# Side-chain changes in a nanobody against an MmcQ/YjbR family protein

The starting design was a nanobody (VHH) modelled against a bacterial DNA-binding protein of the MmcQ/YjbR family. All structures and binding effects described here were computed, and none was measured at the bench.

Target: MSFSGATEEVQWEDHLLFKVGGKIFVISALDNTAENMMSMKCDPEIFDELVESEGIVPAPYLAKAKWIAVKKNCRLKPAELKALIKTSYNLVFQKLPKRVKTEIQFPS

Starting nanobody: QVQLVETGGGLVQPGGSLRLSCTASGFTFSDMFMTWYRQAPGKQRELVAVILDDDGDTNYTDSVRGRFTISRDNTKNMVYLQMNSLKPEDTAVYYCNVLYSNSWGQGTQVTVSS

A model of the two together, with the target as the first chain:
């Protein structure tokens, strides 16, 4: 993990959950048979445009919250995927309580 | 050990209301996206509602929108489903779960019949 304060947790053997401050910012499928490889929070301003891209769709059940799902057939370069993940991290991080954000940025 | 326990089901007349409750042990709901699903006899299990950990972000399948309300009480580790204006087609076993999980409890039976 290259993001400050990020942790990972296996949930039910099916998915990895990536969290910052106890809040999920990426849900990753462990099983190669899953249609959606990863889901993450998206910048609301680009959500509608981004989900028109091949291999990117509104995350199942999470579209109202502006989460996207990235499928195996997406055409994103690794750097582009990393940027989307970083955006999700930042969106979740910014909503954390101030004390929690401070502890992540300036650990004792 | 993770466990999910659904309660509150029963027999109700069309137009009636029920409130389902879900409790968990072995993990804390406040960090998780929580769902209600239902499964009618002979049908596949389907999503009913989802609630995120963010400020009341909820979503519903179209057939229940406006009639059902998902809510949570993180201090009690509880998720609820308020079901109003019940119809016979709402008859099913209802399950709560963490979003995208394949680990299911026993569920609670809801029967809507005149």
């Amino acid at each position: 993990m290259s993001f400050s304060g990020a942790t990972e947790e296996v949930q039910w053997e099916d998915h990895l959950l990536f969290k910052v401050g106890g809040k999920i910012f990426v849900i990753s499928a462990l099983d190669n048979t899953a249609e959606n490889m990863m889901s993450m929070k998206c910048d609301p301003e680009i959500f509608d445009e981004l989900v028109e891209s091949e291999g990117i769709v509104p995350a199942p059940y999470l579209a109202k919250a502006k989460w996207i799902a990235v499928k195996k057939n997406c055409r994103l370069k690794p750097a582009e995927l990393k940027a989307l993940i970083k955006t999700s991290y930042n969106l979740v991080f910014q909503k954390l309580p101030k004390r929690v954000k401070t502890e992540i940025q300036f650990p004792s | 050990q993770v466990q999910l326990v659904e309660t509150g089901g029963g027999l109700v007349q069309p137009g009636g209301s029920l409130r389902l409750s879900c409790t968990a042990s072995g993990f804390t709901f406040s960090d998780m996206f929580m769902t209600w699903y239902r499964q009618a006899p002979g049908k596949q299990r389907e999503l009913v509602a989802v609630i995120l950990d963010d400020d009341g972000d909820t979503n519903y399948t179209d057939s229940v929108r406006g009639r059902f309300t998902i809510s949570r009480d993180n201090t009690k580790n509880m998720v609820y489903l308020q079901m109003n204006s019940l119809k016979p087609e709402d008859t099913a076993v209802y399950y709560c779960n963490v979003l995208y999980s394949n680990s299911w409890g026993q569920g609670t039976q809801v029967t809507v019949s005149s």

Residues are numbered sequentially along each chain, not by an antibody scheme. In CDR1, Asp31 lay against target Gly22, Met32 against target Leu17, and Phe33 among target Ile24, Ile27, Leu62 and Trp67. Framework Val2 and CDR3 residues Val98, Ser101 and Ser103 surrounded target Trp12. The target's Pro60–Leu62 loop met framework Leu47, Leu52 of CDR2, and Leu99 and Tyr100 of CDR3.

Every mutation was in the nanobody. Each mutant was built from and compared with the current lead, initially the starting design.

## CDR3 around target Trp12

With p.Val98Phe, predicted affinity was essentially unchanged. Phenylalanine rested against target Trp12 as valine had, so the larger ring found no new partner. The mutation was not kept.

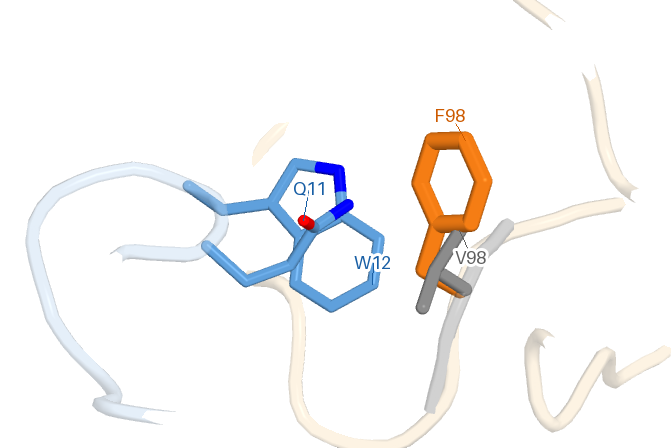
Close-up of p.Val98Phe with target Gln11 and Trp12, showing the old side chain in gray, the new one in orange and target residues in blue. Throughout, dashed lines are the polar contacts of just the one model drawn; only those that persist from model to model count as bonds in the text.

Predicted affinity fell with p.Ser101Leu. Serine had touched target Trp12, whereas the leucine mutant could not be placed reliably. The site may have had little room for a larger side chain, and serine stayed.

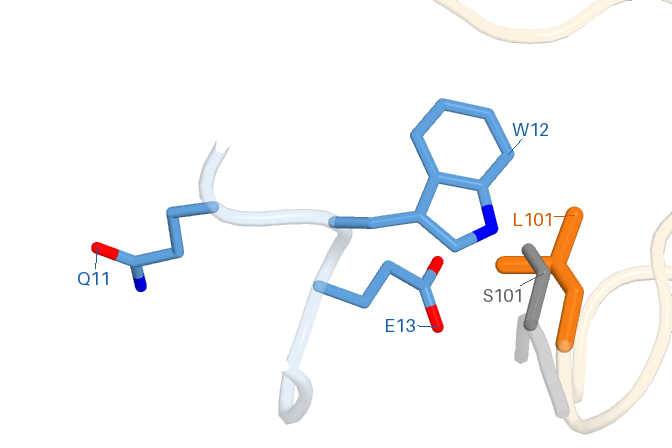
The p.Ser101Leu site with target Gln11, Trp12 and Glu13.

The double mutant p.Val98Thr+p.Leu99Glu showed a steep fall in predicted affinity and was discarded. Val98 had contacted target Trp12, and Leu99 target Tyr61 and Leu62; the mutant's binding mode was uncertain. Polar groups probably suited these hydrophobic surfaces poorly, although the two effects could not be separated.

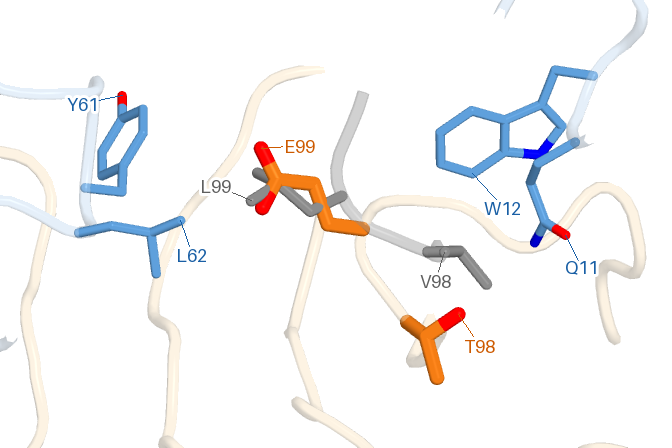
Close-up of p.Val98Thr+p.Leu99Glu with target Gln11, Trp12, Tyr61 and Leu62.

## CDR1 and CDR2 along target Lys19–Ile27

The mutation p.Asp31Thr left predicted affinity about level. Threonine preserved the contact with target Gly22 and also packed against and hydrogen-bonded to target Lys19. These additions brought no evident benefit, and it was not adopted.

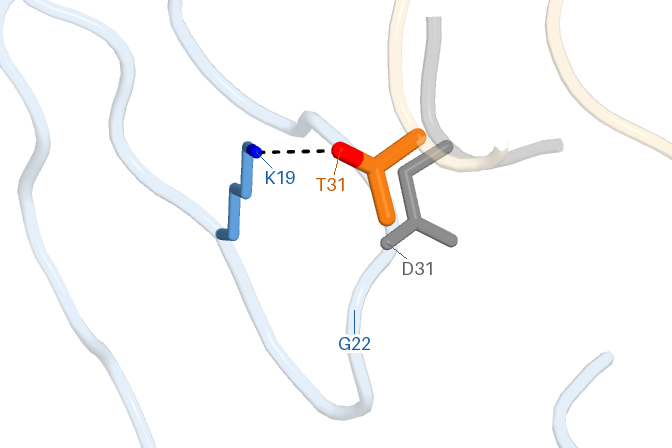
The p.Asp31Thr site with target Lys19 and Gly22.

For p.Phe33Met, predicted affinity fell sharply. The phenyl ring had nestled among target Ile24, Ile27, Leu62 and Trp67, and no dependable arrangement emerged with methionine. A flexible chain, though hydrophobic, probably could not replace the broad, rigid ring. Phe33 remained.

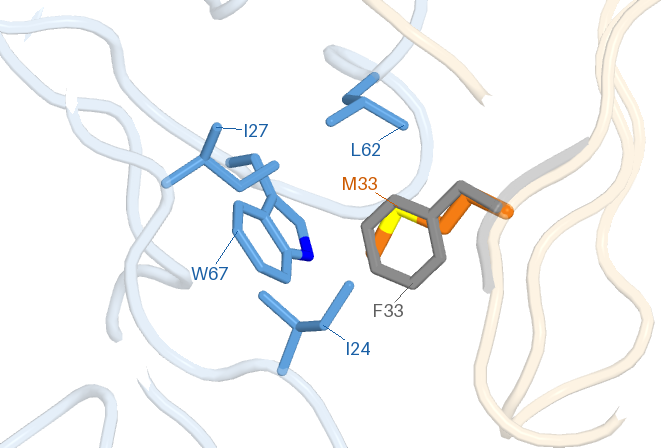
Close-up of p.Phe33Met with target Ile24, Ile27, Leu62 and Trp67.

In CDR2, p.Asp53Gln raised predicted affinity. Aspartate had only grazed target Lys23. Glutamine lay against target Lys23 and Ile24, hydrogen-bonding to the lysine through its own backbone and to the Ile24 backbone through its side chain. The longer, neutral amide seemed better able to reach and pair with this strand. The mutant became the current lead.

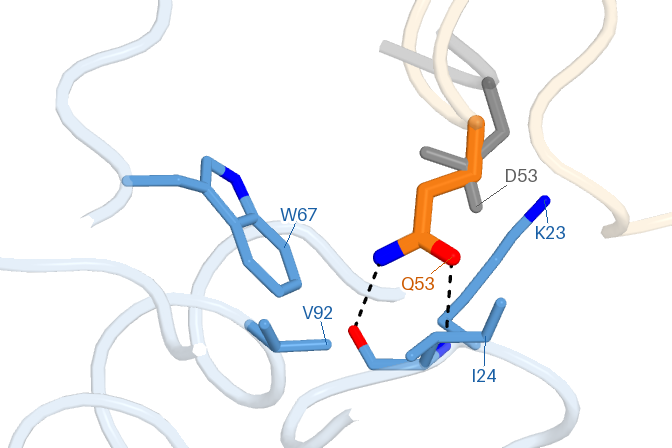
The p.Asp53Gln site with target Lys23, Ile24, Trp67 and Val92.

Combining p.Asp31Arg+p.Phe33Val lowered predicted affinity greatly. In the current lead, Asp31 touched target Gly22 and formed a salt bridge with target Lys23, while Phe33 filled its hydrophobic site. The mutant's placement was unresolved. Charge repulsion from arginine, loss of the ring, or both could have been responsible, and neither mutation was retained.

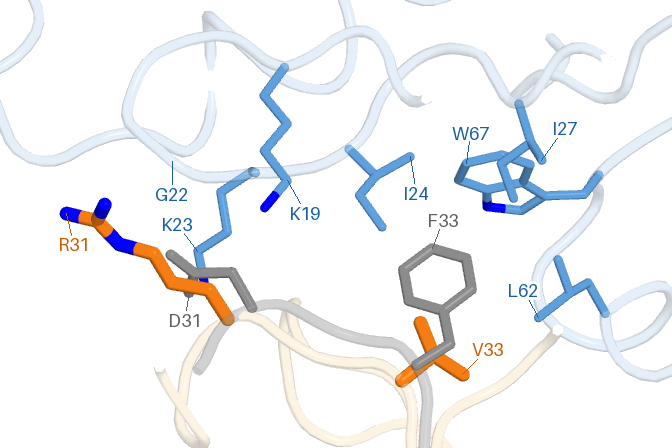
Close-up of p.Asp31Arg+p.Phe33Val with target Lys19, Gly22, Lys23, Ile24, Ile27, Leu62 and Trp67.

With the CDR1 pair p.Phe27Ile+p.Asp31Gly, predicted affinity rose. Nanobody Ile27 contacted target Trp12, as phenylalanine had. Gly31 gave up the contacts with target Gly22 and Lys23 but made a backbone hydrogen bond to target Lys19. Glycine's flexibility may have let the loop settle differently, though neither mutation was tested alone. Both entered the current lead.

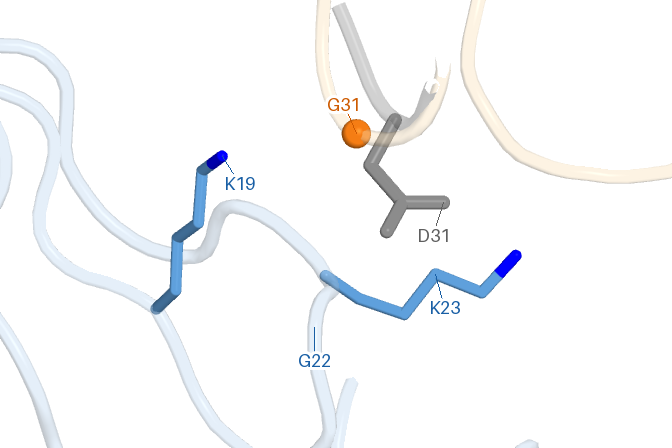
The p.Asp31Gly site of the double mutant with target Lys19, Gly22 and Lys23.

## CDR3 and CDR2 at target Trp12 and Pro60–Leu62

Introducing p.Ser101Tyr reduced predicted affinity. Tyrosine still met target Trp12, and nanobody Met32 gained contact with target Gln11, but the bond from Gly31 to target Lys19 disappeared. As with leucine, extra bulk seemed hard to accommodate, and the mutant was set aside.

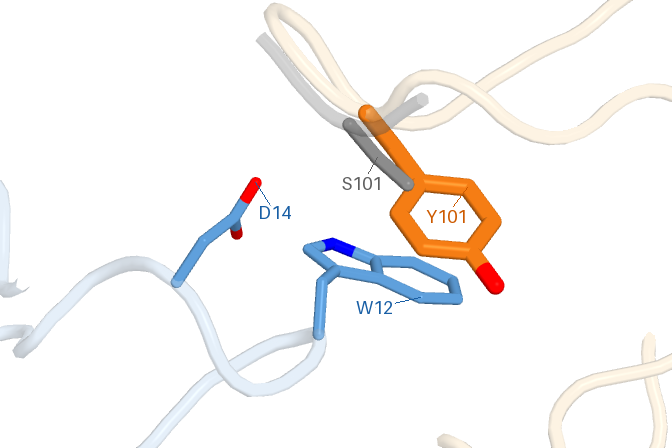
Close-up of p.Ser101Tyr with target Trp12 and Asp14.

A large fall in predicted affinity followed p.Tyr100Leu. Tyrosine had packed against target Ile27 and Pro60 and hydrogen-bonded to the Pro60 backbone. Leucine touched only target His15, and Gly31 again lost its bond to target Lys19. The site appeared to need tyrosine's reach, ring or hydroxyl, so Tyr100 stayed.

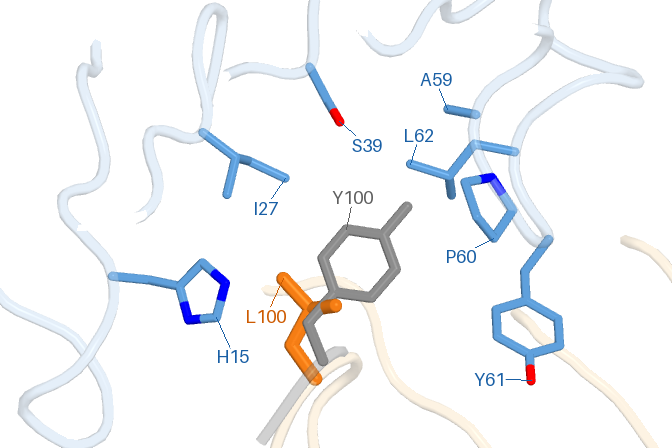
The p.Tyr100Leu site with target His15, Ile27, Ser39, Ala59, Pro60, Tyr61 and Leu62.

The isomeric exchange p.Leu52Ile made predicted affinity fall markedly. Both residues contacted target Leu62, but the mutant lost the backbone hydrogen bonds from Gly31 to target Lys19 and from Thr58 to target Lys64, along with the salt bridge from Asp54 to target Lys95. Branching nearer the backbone may have shifted CDR2 and the nanobody's seating. Leucine was kept.

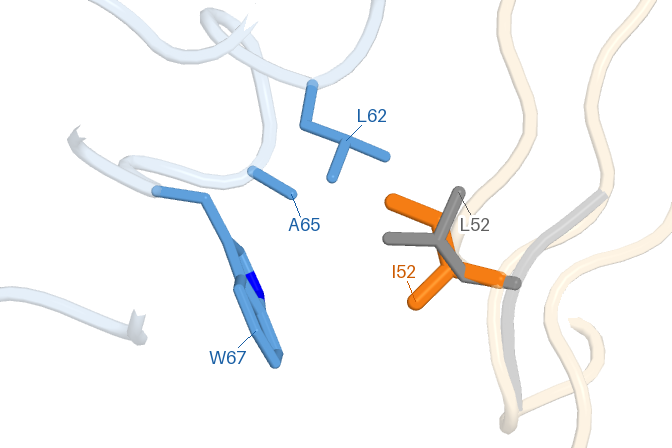
Close-up of p.Leu52Ile with target Leu62, Ala65 and Trp67.

Predicted affinity rose with p.Leu99Tyr. Leucine had lain against target Tyr61 and Leu62, with a backbone hydrogen bond to target Gln11. Tyrosine instead packed against target Ile27, Pro60 and Leu62 and took over Tyr100's bond to the Pro60 backbone. In CDR2, Val50 now reached target Leu62, Leu52 reached target Trp67, and Asn59 hydrogen-bonded to the target Tyr61 backbone. A ring with a polar tip apparently matched this mix of hydrophobic side chains and exposed backbone. This mutant became the current lead.

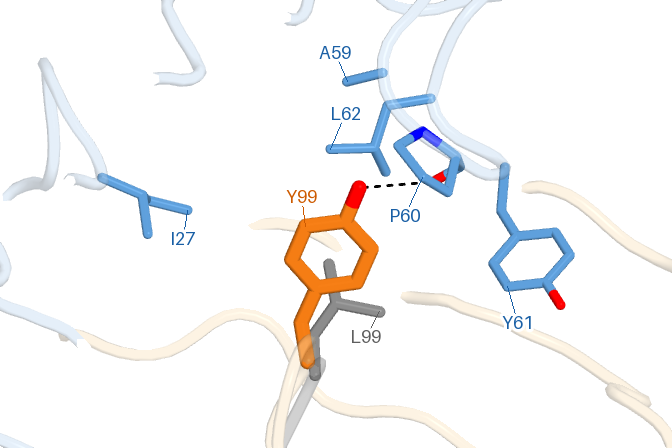
The p.Leu99Tyr site with target Ile27, Ala59, Pro60, Tyr61 and Leu62.

## CDR3 and CDR1 at target Glu13, His15 and Ile27

On this background, p.Ser101Tyr caused a steep fall in predicted affinity. Serine now hydrogen-bonded to target Glu13 as well as touching target Trp12; tyrosine retained only the latter contact. Although Met32 also reached Trp12, Asn102 separated from target Glu13, Tyr100 from target Pro60, and Gly31 from target Lys19. Bulk probably disrupted more here because the loop had more bonds to lose. The mutation was again dropped.

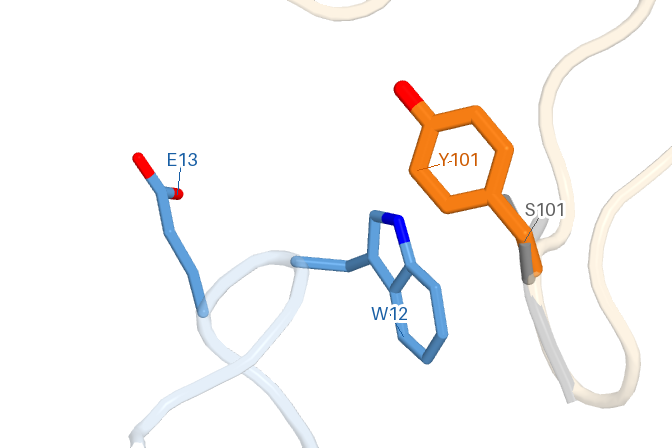
Close-up of p.Ser101Tyr with target Trp12 and Glu13.

The mutant p.Tyr100Asn had lower predicted affinity and was not carried forward. In the current lead, Tyr100 packed against target His15, Ile27 and Pro60 and hydrogen-bonded to target Asn36 and Ser39. Asparagine reached only His15. Val98 and Tyr99 gained contacts with target Gln11, but nanobody residues 101–103 lost their bonds to target Glu13. Like leucine, asparagine seemed too short to span the site.

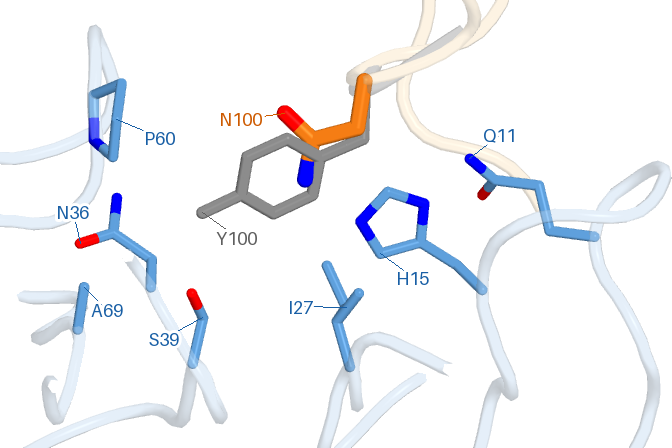
The p.Tyr100Asn site with target Gln11, His15, Ile27, Asn36, Ser39, Pro60 and Ala69.

With p.Phe33Ile, predicted affinity fell. Isoleucine still touched target Leu62 but no longer target Ile24, Ile27 or Trp67. Leu52 gained target Ala65 and Asp57 paired with target Lys95, while Gly31, Asp54 and Tyr100 lost target Lys19, Lys23 and Pro60, respectively. Hydrophobicity without the ring again appeared insufficient, and the current lead stood.

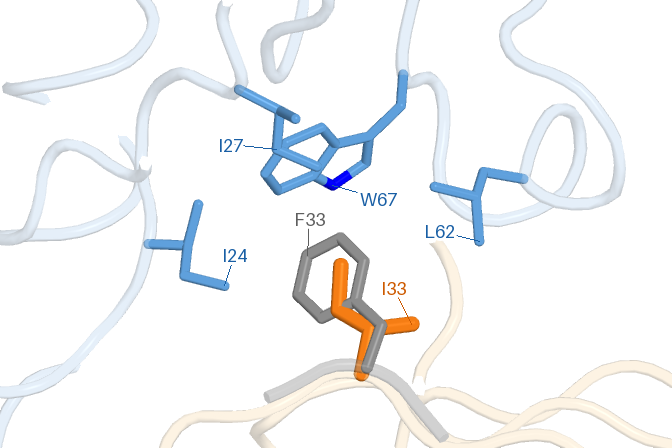
Close-up of p.Phe33Ile with target Ile24, Ile27, Leu62 and Trp67.

For p.Tyr99Glu+p.Ser101Asp, predicted affinity fell heavily, and the pair was not kept. Tyr99 had engaged target Ile27, Pro60 and Leu62, and Ser101 target Trp12 and Glu13. With no trustworthy model of the mutant complex, the cause remained uncertain. Glutamate may have been costly to bury, and aspartate may have repelled target Glu13.

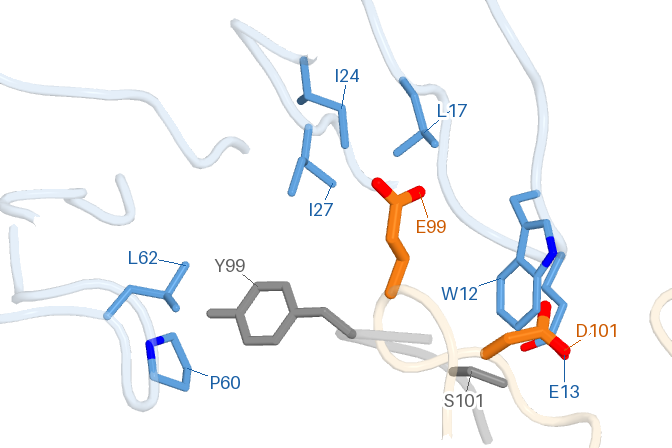
The p.Tyr99Glu+p.Ser101Asp mutant laid onto the current lead's pose, with target Trp12, Glu13, Leu17, Ile24, Ile27, Pro60 and Leu62.

## The whole interface

The best design carried p.Phe27Ile+p.Asp31Gly+p.Asp53Gln+p.Leu99Tyr. Its predicted affinity was far above that of the starting design, and its interface was modelled with confidence.

Final nanobody: QVQLVETGGGLVQPGGSLRLSCTASGITFSGMFMTWYRQAPGKQRELVAVILQDDGDTNYTDSVRGRFTISRDNTKNMVYLQMNSLKPEDTAVYYCNVYYSNSWGQGTQVTVSS

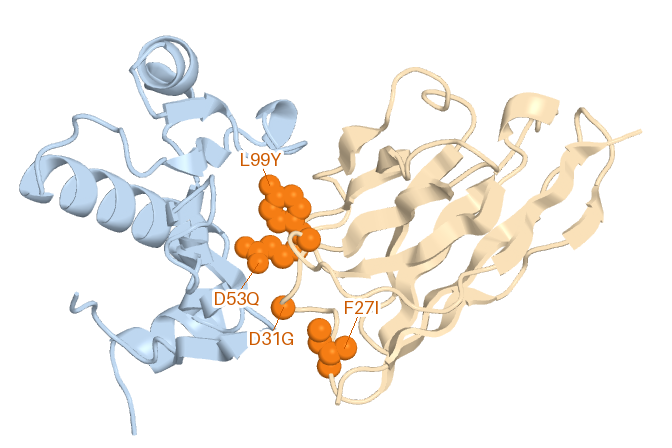
The final complex, with the target in pale blue, the nanobody in pale orange and side chains differing from the start as orange spheres.

The predictions favored an aromatic core in the nanobody. Phe33 covered target Ile24, Ile27, Leu62 and Trp67, with Leu52 alongside. Tyr99 and Tyr100 packed against target Ile27 and Pro60 and added hydrogen bonds, the former to the Pro60 backbone and the latter to target Asn36 and Ser39.

At the edges, they favored a long neutral amide at nanobody position 53 to pair with the target Ile24 backbone, and a small polar serine at 101 beside target Trp12 and Glu13. Ile27 and Gly31 in CDR1 were supported only as a pair, while position 98 accepted either valine or phenylalanine.

They argued against replacing the rings at nanobody positions 33 and 100 with non-aromatic side chains, against isoleucine at 52, and against bulk at 101. Glutamate at 99 was also disfavored, although it was tested only in double mutants.